# Worked Steps in Antibody Design Against a Carrier Domain-Containing Protein

Target, carrier domain-containing protein from Actinomycetes (possibly one domain of it): MTAEQTSEVAPVSAESVEAALLGFLGERVSTDITPDQDLFGSGLVSSMFAMQLVVHLEETYDIAIIGPELKLDNFRTVQSMTALVLRLRQAAGPVSGA

Starting design, an antibody Fv with heavy chain (H:) and light chain (L:), each numbered sequentially: VH: QVQLQQSGAELVRPGTSVKISCKASGYISKRAIIGWVKQRPGHGLEWIGDIQRASGKTNYNEKFKGKATLTADTSSSTAYMQLSSLTSEDSAVYFCATLGGLGWYWGQGTTLTVSS VL: DIQMTQSSSSFSVSLGDRTTITCKASEDIEFFIAWFQQKPGNAPRLLISGTSLLHTGVPSRFSGSGSGKDYTLSITSLQTEDVATYYCQQLAGEVFTFGGGTKLEIK

Here is the predicted structure of the unmutated complex.
Amino acid sequence: MTAEQTSEVAPVSAESVEAALLGFLGERVSTDITPDQDLFGSGLVSSMFAMQLVVHLEETYDIAIIGPELKLDNFRTVQSMTALVLRLRQAAGPVSGA
Amino acid sequence: QVQLQQSGAELVRPGTSVKISCKASGYISKRAIIGWVKQRPGHGLEWIGDIQRASGKTNYNEKFKGKATLTADTSSSTAYMQLSSLTSEDSAVYFCATLGGLGWYWGQGTTLTVSS
Amino acid sequence: DIQMTQSSSSFSVSLGDRTTITCKASEDIEFFIAWFQQKPGNAPRLLISGTSLLHTGVPSRFSGSGSGKDYTLSITSLQTEDVATYYCQQLAGEVFTFGGGTKLEIK
């Protein structure tokens, strides 16, 4: 098999990003969270953890979050982070394996 | 572990143009952003602009629009900054940098001397 | 453009002392600030990002804090290798402006 036919990389879809983020946050916080829950107003995510979350998204989805996209409101809910990831993956175009 | 290697020092005359290169060694994402910074002696650091490698999308500091032109060649992992209509005010060290997390990782700098 | 003002252009401090360097942004930058160290002839080195995230390999005597418009870099137990110029940079705007720099000297 000389050509790459399959990939172990999870697809980047709204459903997959949402599920991954809920899992990641579930490991961190002691309560169930919903995709629309305000993570900052509820006290579930501190400012320091929010900064770590920005770095996590960049590394996990191979995106650069900067400029107008680097706003706390984009990280306030799982829904907003999901939308951010999808938007940045589309704007940057596909990345071939290095 | 990405290292950015910039082209060597330049000594040029006023009114000419120069093109500074910034080559990534090791792996660098095609989604990576390359920023450019000017440092004149005694003047600190000035952000010039940035380019996303894959899309070619650029953002410029208004002060440098018309002065700087940013490009990238993803096949060679090299970004470029062209400076036009050079004057003595353009004499500086120029850095490229790539975004990592919430901060920048810098090339070694390229000294530009514009001498009449 | 968001302007970044560092309160002092230089300090003279004693070895082993604690020092702080402050930056004030012209508008709320929502913790999106980075701190760099630069020695003569060298490129800047990332110390801290996201207000308080210490970069790998940076000694724990460096720390960062702040919120809103006001941010601080702290260096405890100052050492000779800490002699450098320190810059803050905001990443909240479209243009990523720097503070004017603070030169740290031993005296």
């Amino acid at each position: 098999m000389t050509a790459e036919q399959t990939s172990e990389v999870a697809p980047v879809s709204a459903e997959s990003v949402e599920a991954a983020l809920l899992g990641f946050l579930g490991e961190r916080v002691s309560t169930d969270i919903t995709p629309d829950q305000d993570l900052f107003g509820s006290g579930l995510v501190s400012s320091m953890f929010a900064m770590q979350l920005v770095v996590h998204l960049e590394e996990t989805y191979d995106i650069a979050i900067i400029g107008p996209e680097l706003k706390l409101d984009n990280f306030r809910t799982v829904q907003s982070m999901t939308a951010l990831v999808l938007r940045l993956r589309q704007a940057a175009g596909p990345v071939s394996g290095a | 572990q990405v290292q950015l290697q910039q082209s060597g020092a330049e000594l040029v005359r006023p009114g000419t143009s120069v093109k500074i290169s910034c080559k990534a060694s090791g792996y660098i994402s095609k989604r990576a952003i390359i920023g450019w910074v000017k440092q004149r002696p005694g003047h600190g650091l000035e952000w010039i602009g940035d380019i996303q490698r894959a899309s070619g999308k650029t953002n410029y500091n208004e002060k440098f629009k018309g002065k700087a032109t940013l490009t990238a060649d993803t096949s060679s992992s090299t970004a470029y900054m062209q400076l036009s209509s050079l004057t003595s005010e353009d004499s500086a060290v120029y850095f490229c940098a790539t975004l990592g997390g919430l901060g920048w990782y810098w090339g070694q700098g390229t000294t530009l001397t514009v001498s009449s | 453009d968001i302007q970044m003002t560092q309160s002092s252009s230089s300090f003279s401090v004693s070895l082993g002392d604690r020092t702080t360097i402050t930056c004030k942004a012209s508008e709320d930058i929502e913790f999106f600030i980075a701190w760099f160290q630069q020695k003569p002839g060298n490129a800047p080195r990332l110390l801290i990002s996201g207000t308080s995230l210490l970069h790998t390999g940076v000694p724990s005597r460096f720390s960062g804090s702040g919120s809103g418009k006001d941010y601080t870099l702290s260096i405890t137990s100052l050492q000779t290798e800490d002699v450098a110029t320190y810059y803050c940079q905001q990443l909240a705007g479209e243009v990523f402006t720097f503070g004017g720099g603070t030169k740290l000297e031993i005296k």

Every structure and binding effect described here is computed from predicted models; none has been measured.

## 1. Step 1

Suppose H:G100L, L:F31Y and L:A92P were introduced together into the starting design, the first reference. What would happen to its binding? H:Gly100 has no steady target contact, L:Phe31 packs against target Ser47, Met51 and Leu72, and the backbone of L:Ala92 hydrogen-bonds target Lys71.

Result: It would likely improve, by prediction. L:Tyr31 keeps all three of its predecessor's contacts, L:Pro92 only grazes target Gly67, Pro68 and Leu70, and H:Leu100 still finds no steady partner. Nearby, L:Leu91 now packs on target Leu70. The contacts do not show which mutation helps. All three enter the reference.

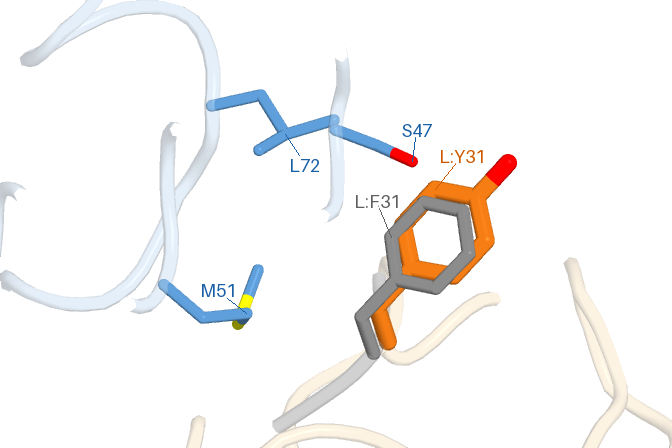
Close-up of L:F31Y, with the old side chain gray, the new one orange, and target Ser47, Met51 and Leu72 blue. Here and below, any dashes link polar atoms that lie close in one sampled model; some don't hold up in repeat predictions, and the text doesn't count them.

## 2. Step 2

Explain what H:G101H plus L:F32D does to the binding of the reference. The backbone of H:Gly101 hydrogen-bonds target Glu58, while L:Phe32 packs on target Met51, Leu70, Lys71 and Leu72.

Result: It is predicted to impair binding severely. The model settles on no trustworthy placement, so new contacts cannot be described. A likely factor is L:Asp32, which puts a negative charge where a greasy ring sat among mostly nonpolar residues. The reference is unchanged.

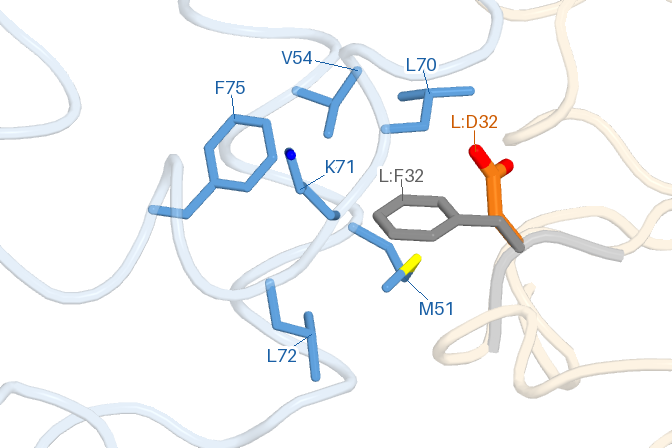
Close-up of L:F32D, laid onto the earlier design's pose, with target Met51, Val54, Leu70, Lys71, Leu72 and Phe75.

## 3. Step 3

Could I trouble you to assess whether L:Y31F, L:F32Y and L:S52T turn the reference into a better or a worse binder? L:Tyr31 packs on target Ser47, Met51 and Leu72, L:Phe32 on target Met51, Leu70, Lys71 and Leu72, and L:Ser52 on target Met48.

Result: A worse binder, the model predicts. L:Phe31 holds the same contacts. L:Tyr32 gains a side-chain hydrogen bond to the backbone of target Leu70 but loses Lys71, and L:Thr52 keeps only a marginal touch on Met48. Perhaps the added hydroxyl at L:32 sits poorly among greasy neighbors, though the three changes are not separated. The reference stays.

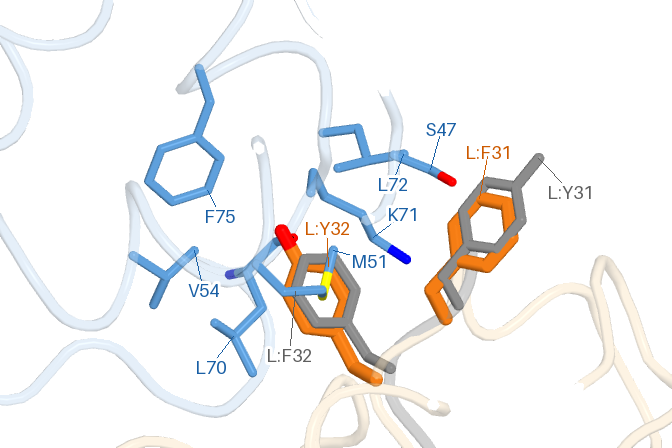
Close-up of L:F32Y and L:Y31F with target Ser47, Met51, Val54, Leu70, Lys71, Leu72 and Phe75.

## 4. Step 4

I'd welcome your opinion on whether H:G101A, L:E30K and L:P92I push the affinity of the reference up or down. The backbone of H:Gly101 hydrogen-bonds target Glu58. L:Glu30 packs on target Leu72 and hydrogen-bonds its backbone. L:Pro92 lightly touches target Gly67, Pro68 and Leu70.

Result: Down, and by a large predicted margin. No reliable pose emerges to show the new contacts. Reversing the charge at L:30 may cost the hydrogen bond to Leu72, but the blame cannot be divided. The reference stands.

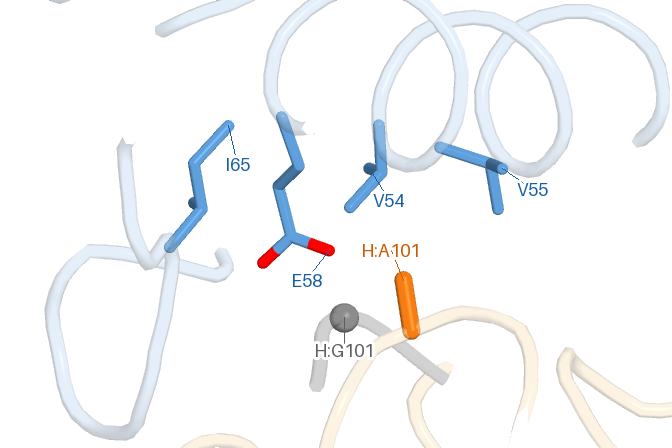
Close-up of H:G101A, laid onto the earlier design's pose, with target Val54, Val55, Glu58 and Ile65.

## 5. Step 5

Is the H:S29D, L:G93P variant a stronger binder than the reference? H:Ser29 hydrogen-bonds target Asp62, and L:Gly93 lightly touches target Gly67 and Pro68.

Result: No, it is predicted to be a far weaker binder. The model again gives no dependable placement. One plausible reason is that H:Asp29 would bring a negative charge towards the negative Asp62; the share owed to L:Pro93 is unknown. The reference is kept.

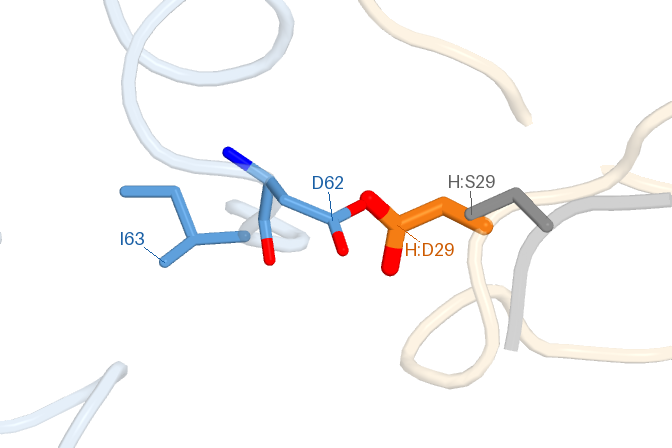
Close-up of H:S29D, laid onto the earlier design's pose, with target Asp62 and Ile63.

## 6. Step 6

Suppose L:Y31R and L:F32Y were introduced into the reference. What would happen to its binding? L:Tyr31 packs on target Ser47, Met51 and Leu72, and L:Phe32 on target Met51, Leu70, Lys71 and Leu72.

Result: It would probably weaken a great deal, by prediction. L:Arg31 keeps only a hydrogen bond to Ser47, and L:Tyr32 packs on just Met51 and Leu70. A charged arginine is probably a poor stand-in for an aromatic ring beside Met51 and Leu72. The reference does not change.

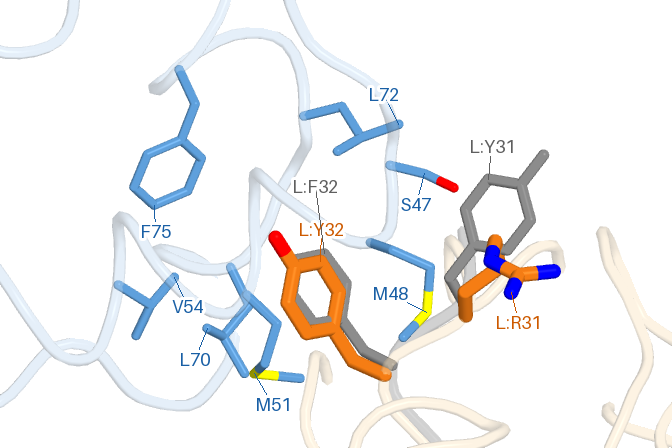
Close-up of L:F32Y and L:Y31R with target Ser47, Met48, Met51, Val54, Leu70, Leu72 and Phe75.

## 7. Step 7

Explain what H:R31F, H:L100Y and L:E30F do to the binding of the reference. H:Arg31 packs on target Asp62 and Ile63 and forms a salt bridge with Asp62. H:Leu100 has no steady contact. L:Glu30 packs on target Leu72 and hydrogen-bonds its backbone.

Result: Together they are predicted to impair binding strongly. H:Phe31 packs on Asp62, Ile63 and Ala92, H:Tyr100 grazes Glu58 and Glu59, and L:Phe30 packs on Lys71 and Leu72. Neither phenylalanine can replace the polar bond its predecessor made, which may outweigh the added packing. The reference remains.

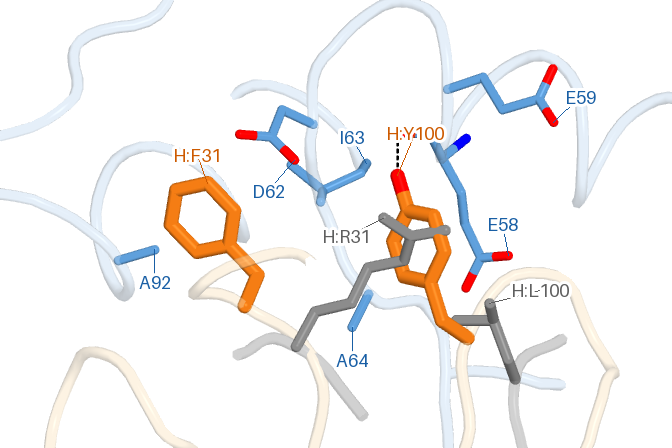
Close-up of H:R31F and H:L100Y with target Glu58, Glu59, Asp62, Ile63, Ala64 and Ala92.

## 8. Step 8

Could I trouble you to assess whether L:F32G with L:P92G makes the reference a better or a worse binder? L:Phe32 packs on target Met51, Leu70, Lys71 and Leu72; L:Pro92 makes slight contact with target Gly67, Pro68 and Leu70.

Result: A much worse binder, according to the prediction. No confident arrangement is available to inspect. Glycine has no side chain, so the packing made by the L:Phe32 ring is presumably lost. The reference is retained.

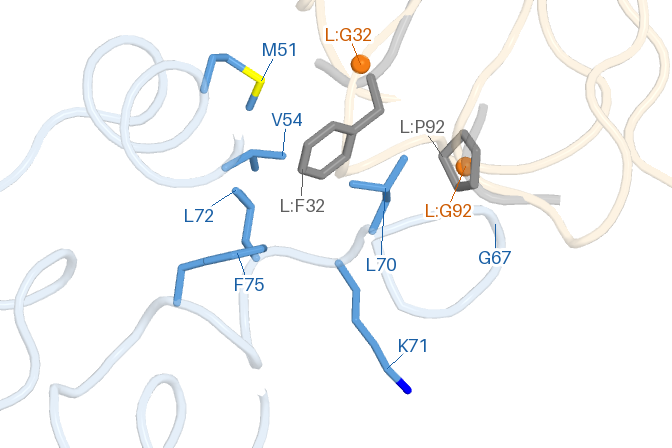
Close-up of L:F32G and L:P92G, laid onto the earlier design's pose, with target Met51, Val54, Gly67, Leu70, Lys71, Leu72 and Phe75.

## 9. Step 9

I'd welcome your opinion on whether H:S29P, H:G101R and L:L53F push the affinity of the reference up or down. H:Ser29 hydrogen-bonds target Asp62, the backbone of H:Gly101 does the same with target Glu58, and L:Leu53 packs on target Met48 and Met51.

Result: Up, by prediction. H:Arg101 keeps the backbone bond and adds packing on Val55, Glu58 and Glu59. H:Pro29 only brushes Asp62, but H:Tyr27 now hydrogen-bonds it, while H:Arg31 loses its salt bridge there. L:Phe53 has no steady contact. A positive side chain beside two glutamates is a likely contributor, though not an isolated one. All three mutations join the reference.

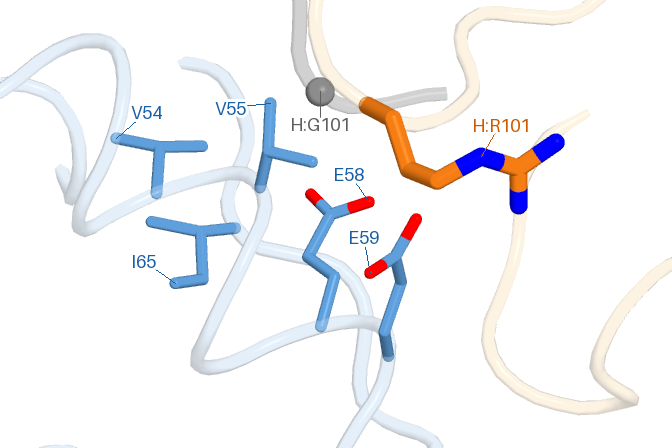
Close-up of H:G101R with target Val54, Val55, Glu58, Glu59 and Ile65.

## 10. Step 10

Is the H:Y27F, L:F32Y, L:G50Y variant a stronger binder than the reference? H:Tyr27 hydrogen-bonds target Asp62, L:Phe32 packs on target Met51, Leu70 and Lys71, and L:Gly50 lightly touches target Met48 and Met51.

Result: No, it is predicted to be a far weaker one. L:Tyr32 hydrogen-bonds the Leu70 backbone, and L:Tyr50 bonds the Ser47 backbone while packing on Met48 and Met51. However, H:Phe27 has no hydroxyl and loses Asp62, and H:Arg101 loses its backbone bond to Glu58. The new bonds apparently do not compensate. The reference stays put.

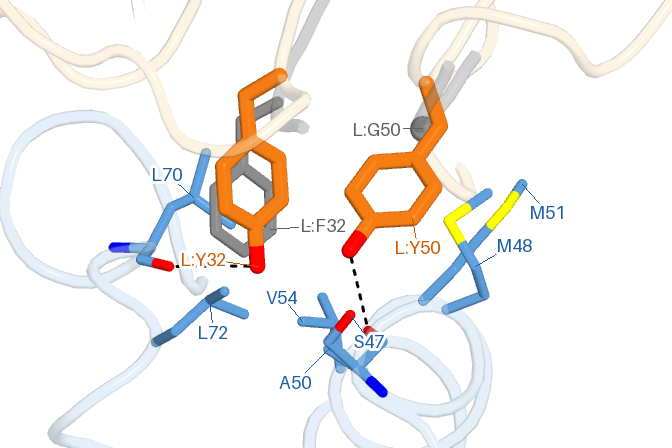
Close-up of L:F32Y and L:G50Y with target Ser47, Met48, Ala50, Met51, Val54, Leu70 and Leu72.

## 11. Step 11

Suppose H:L100G and H:R101L were introduced into the reference. What would happen to its binding? H:Leu100 barely meets target Glu58. H:Arg101 packs on target Val55, Glu58 and Glu59, with a backbone hydrogen bond to Glu58.

Result: It would probably weaken greatly, by prediction. H:Gly100 still only skims Glu58. H:Leu101 moves to Met51 and Val54, where H:Leu102 loses its own packing. H:Arg31 regains its salt bridge with Asp62, yet that does not rescue the design. Losing the positive charge near the glutamates is a reasonable explanation. The reference is as before.

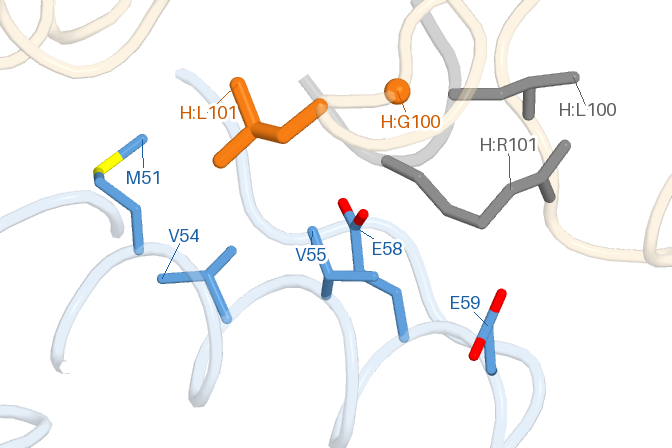
Close-up of H:R101L and H:L100G with target Met51, Val54, Val55, Glu58 and Glu59.

## 12. Step 12

Explain what H:L102F, L:G93R and L:F96M do to the binding of the reference. H:Leu102 packs on target Met51, Val54 and Leu70, L:Gly93 lightly touches target Gly67 and Pro68, and L:Phe96 packs on Gly67.

Result: As a set, they are predicted to impair binding badly. H:Phe102 packs on Met51, Val54 and Val55 but gives up Leu70. L:Arg93 just reaches Gly67, and L:Met96 has no steady contact. The bonds from H:Tyr27 to Asp62 and from the H:Arg101 backbone to Glu58 also vanish. The larger ring at H:102 may disturb its surroundings, but this set cannot prove it. The reference holds.

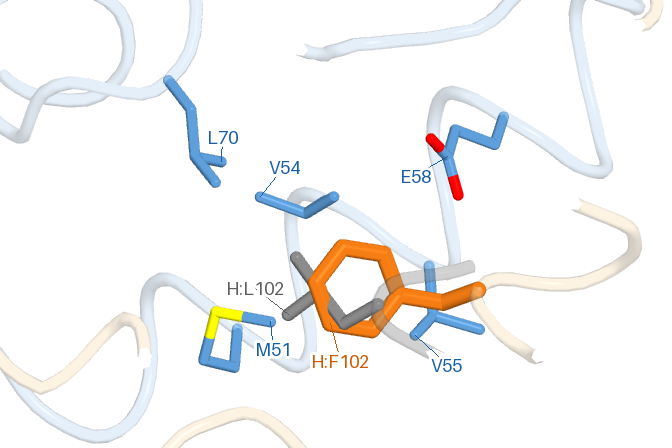
Close-up of H:L102F with target Met51, Val54, Val55, Glu58 and Leu70.

## 13. Step 13

Could I trouble you to assess whether H:L102I and L:Y31L turn the reference into a better or a worse binder? H:Leu102 packs on target Met51, Val54 and Leu70; L:Tyr31 packs on target Met48 and Leu72.

Result: A far worse binder, the model predicts. H:Ile102 scarcely meets Met51 and Val55, and L:Leu31 packs on Ser47 alone. Isoleucine is as greasy as leucine but differently branched, so shape may matter at H:102. The reference is not replaced.

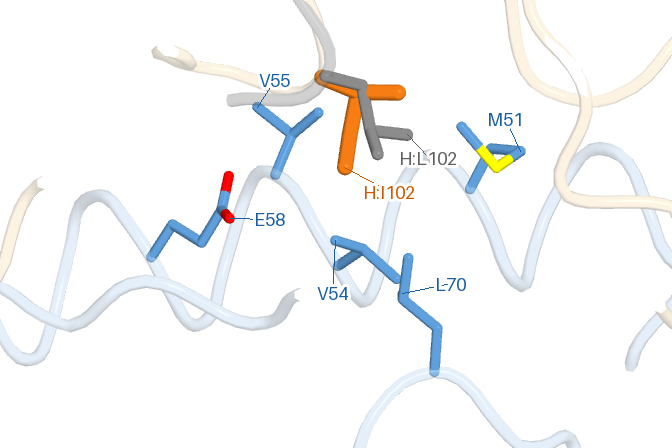
Close-up of H:L102I with target Met51, Val54, Val55, Glu58 and Leu70.

## 14. Step 14

I'd welcome your opinion on whether H:Q52H, H:R101Y and H:L102H push the affinity of the reference up or down. H:Gln52 has no steady contact. H:Arg101 packs on target Val55, Glu58 and Glu59 and bonds Glu58 through its backbone; H:Leu102 packs on target Met51, Val54 and Leu70.

Result: Down, by prediction. H:His102 keeps its predecessor's packing and adds hydrogen bonds to Glu58 and the Ile65 backbone. H:Tyr101 still packs on both glutamates but loses Val55 and the backbone bond, and H:His52 stays without steady contact. Tyrosine's lack of positive charge may explain part of the drop. The reference continues.

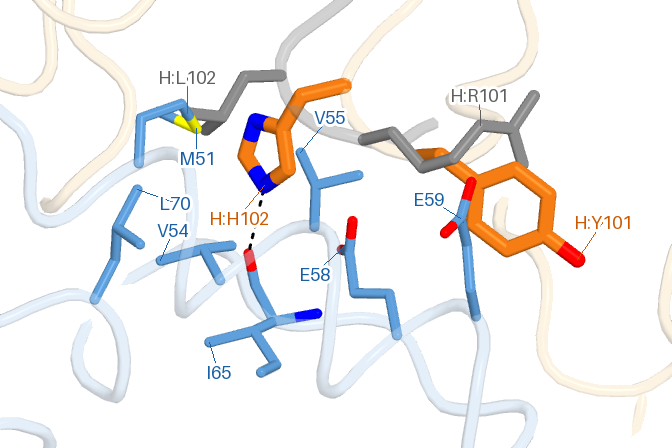
Close-up of H:L102H and H:R101Y with target Met51, Val54, Val55, Glu58, Glu59, Ile65 and Leu70.

## 15. Step 15

Is the H:Y27S, H:L99F, H:L102T variant a stronger binder than the reference? H:Tyr27 hydrogen-bonds target Asp62, H:Leu99 lightly touches target Ile66, and H:Leu102 packs on target Met51, Val54 and Leu70.

Result: No, it is predicted to bind far more weakly. H:Phe99 does pack on Ile66, but H:Ser27 has no steady contact and H:Thr102 loses Leu70. Threonine is smaller and more polar than leucine, which plausibly suits this greasy patch less. The reference persists.

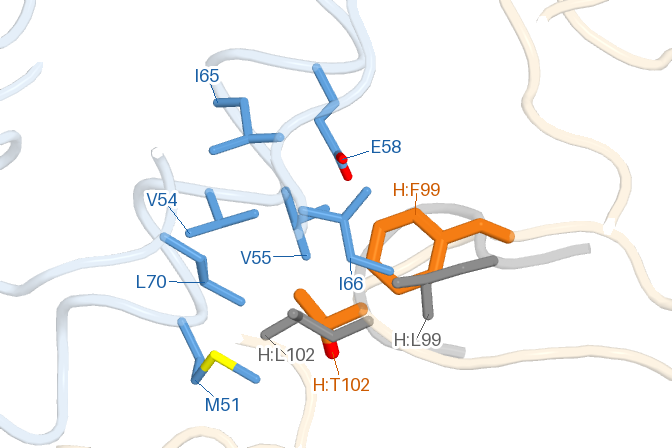
Close-up of H:L102T and H:L99F with target Met51, Val54, Val55, Glu58, Ile65, Ile66 and Leu70.

## 16. Step 16

Suppose H:R31H, H:L102G and L:Y31F were introduced into the reference. What would happen to its binding? H:Arg31 packs on target Arg89, H:Leu102 on target Met51, Val54 and Leu70, and L:Tyr31 on target Met48 and Leu72.

Result: It would probably weaken, by prediction. H:His31 packs on Asp62, Ile63, Ala64 and Ala92 and hydrogen-bonds the backbones of the first three. L:Phe31 packs on Ser47, Met48 and Leu72. H:Gly102, with no side chain, only grazes Met51, Val55 and Glu58, a likely cost despite the gains elsewhere. The reference is untouched.

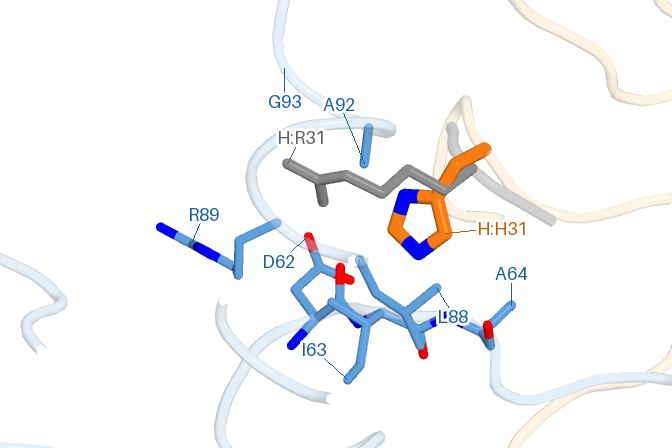
Close-up of H:R31H with target Asp62, Ile63, Ala64, Leu88, Arg89, Ala92 and Gly93.

## 17. Step 17

Explain what H:R31N plus H:G103L does to the binding of the reference. H:Arg31 packs on target Arg89, and H:Gly103 has no steady target contact.

Result: The pair is predicted to enhance binding. H:Asn31 packs on Ala64 and Ala92 and hydrogen-bonds the Ala64 backbone; H:Leu103 still has no steady contact. Nearby, H:Pro29 packs on Asp62 and Ile63, and H:Lys30 on Ala92. Removing a positive charge from beside Arg89 may help, though H:G103L is not ruled out. Both mutations enter the reference.

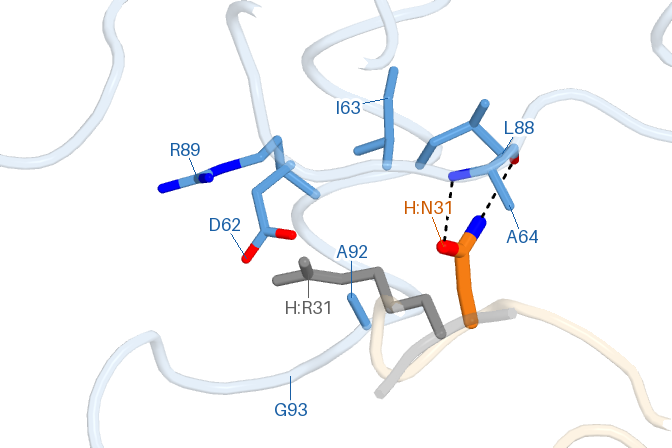
Close-up of H:R31N with target Asp62, Ile63, Ala64, Leu88, Arg89, Ala92 and Gly93.

## 18. Step 18

Could I trouble you to assess whether H:K30A and L:Y31L turn the reference into a better or a worse binder? H:Lys30 packs on target Ala92, and L:Tyr31 on target Met48, Met51 and Leu72.

Result: Neither; it is predicted to stay comparable. H:Ala30 still packs on Ala92. L:Leu31 packs on Ser47 and Met48 but leaves Met51 and Leu72. Leucine's greasy side chain may preserve enough packing here. With no gain, the reference is kept.

## What this target wants from a binder

The best design is the reference set in step 17, predicted to bind far better than the start. It carries H:S29P, H:R31N, H:G100L, H:G101R, H:G103L, L:F31Y, L:L53F and L:A92P.

Final design: VH: QVQLQQSGAELVRPGTSVKISCKASGYIPKNAIIGWVKQRPGHGLEWIGDIQRASGKTNYNEKFKGKATLTADTSSSTAYMQLSSLTSEDSAVYFCATLLRLLWYWGQGTTLTVSS VL: DIQMTQSSSSFSVSLGDRTTITCKASEDIEYFIAWFQQKPGNAPRLLISGTSFLHTGVPSRFSGSGSGKDYTLSITSLQTEDVATYYCQQLPGEVFTFGGGTKLEIK

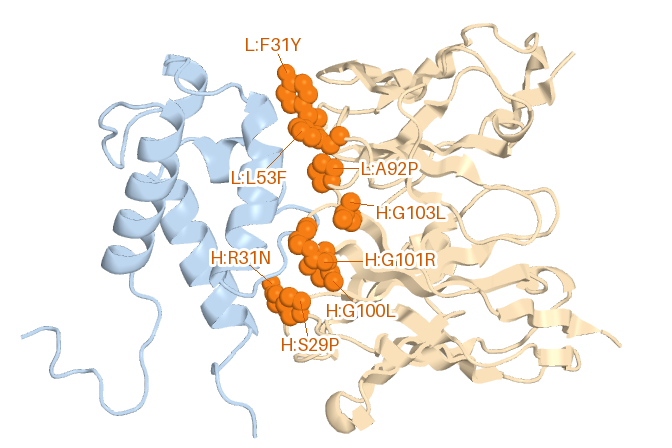
The whole final complex, target pale blue and binder pale orange, with side chains that differ from the start as orange spheres.

The predictions favor a greasy center with polar contacts around it. At the center, H:Leu102 packs on target Met51, Val54 and Leu70. Phenylalanine, isoleucine, histidine, threonine and glycine all appear there in weaker variants, always with other mutations, so leucine is the safest choice rather than a proven need. L:Phe32 covers Met51, Leu70 and Lys71; aspartate, glycine and tyrosine there all accompany losses, even when tyrosine gains a hydrogen bond.

L:31 favors a tyrosine against Met48, Met51 and Leu72. Leucine is tolerated in one pairing but not in another, and arginine coincides with a large loss.

H:101 favors arginine, whose positive charge suits target Glu58 and Glu59. Histidine, alanine, leucine and tyrosine all appear in weaker sets. L:Glu30 is worth keeping for its bond to the Leu72 backbone, since both lysine and phenylalanine coincide with large losses.

Around target Asp62, keep H:Tyr27 for its hydrogen bond and avoid an acid at H:29, where proline is the better-supported choice. At H:31, small, polar asparagine reaches Ala64 and Ala92 without placing a positive charge near Arg89. L:Gly93 is best left alone, as proline and arginine both accompany large losses.

Because most mutations were tested in groups, these are leanings. A new contact is no guarantee either: several weaker variants gain hydrogen bonds while losing packing or bonds elsewhere.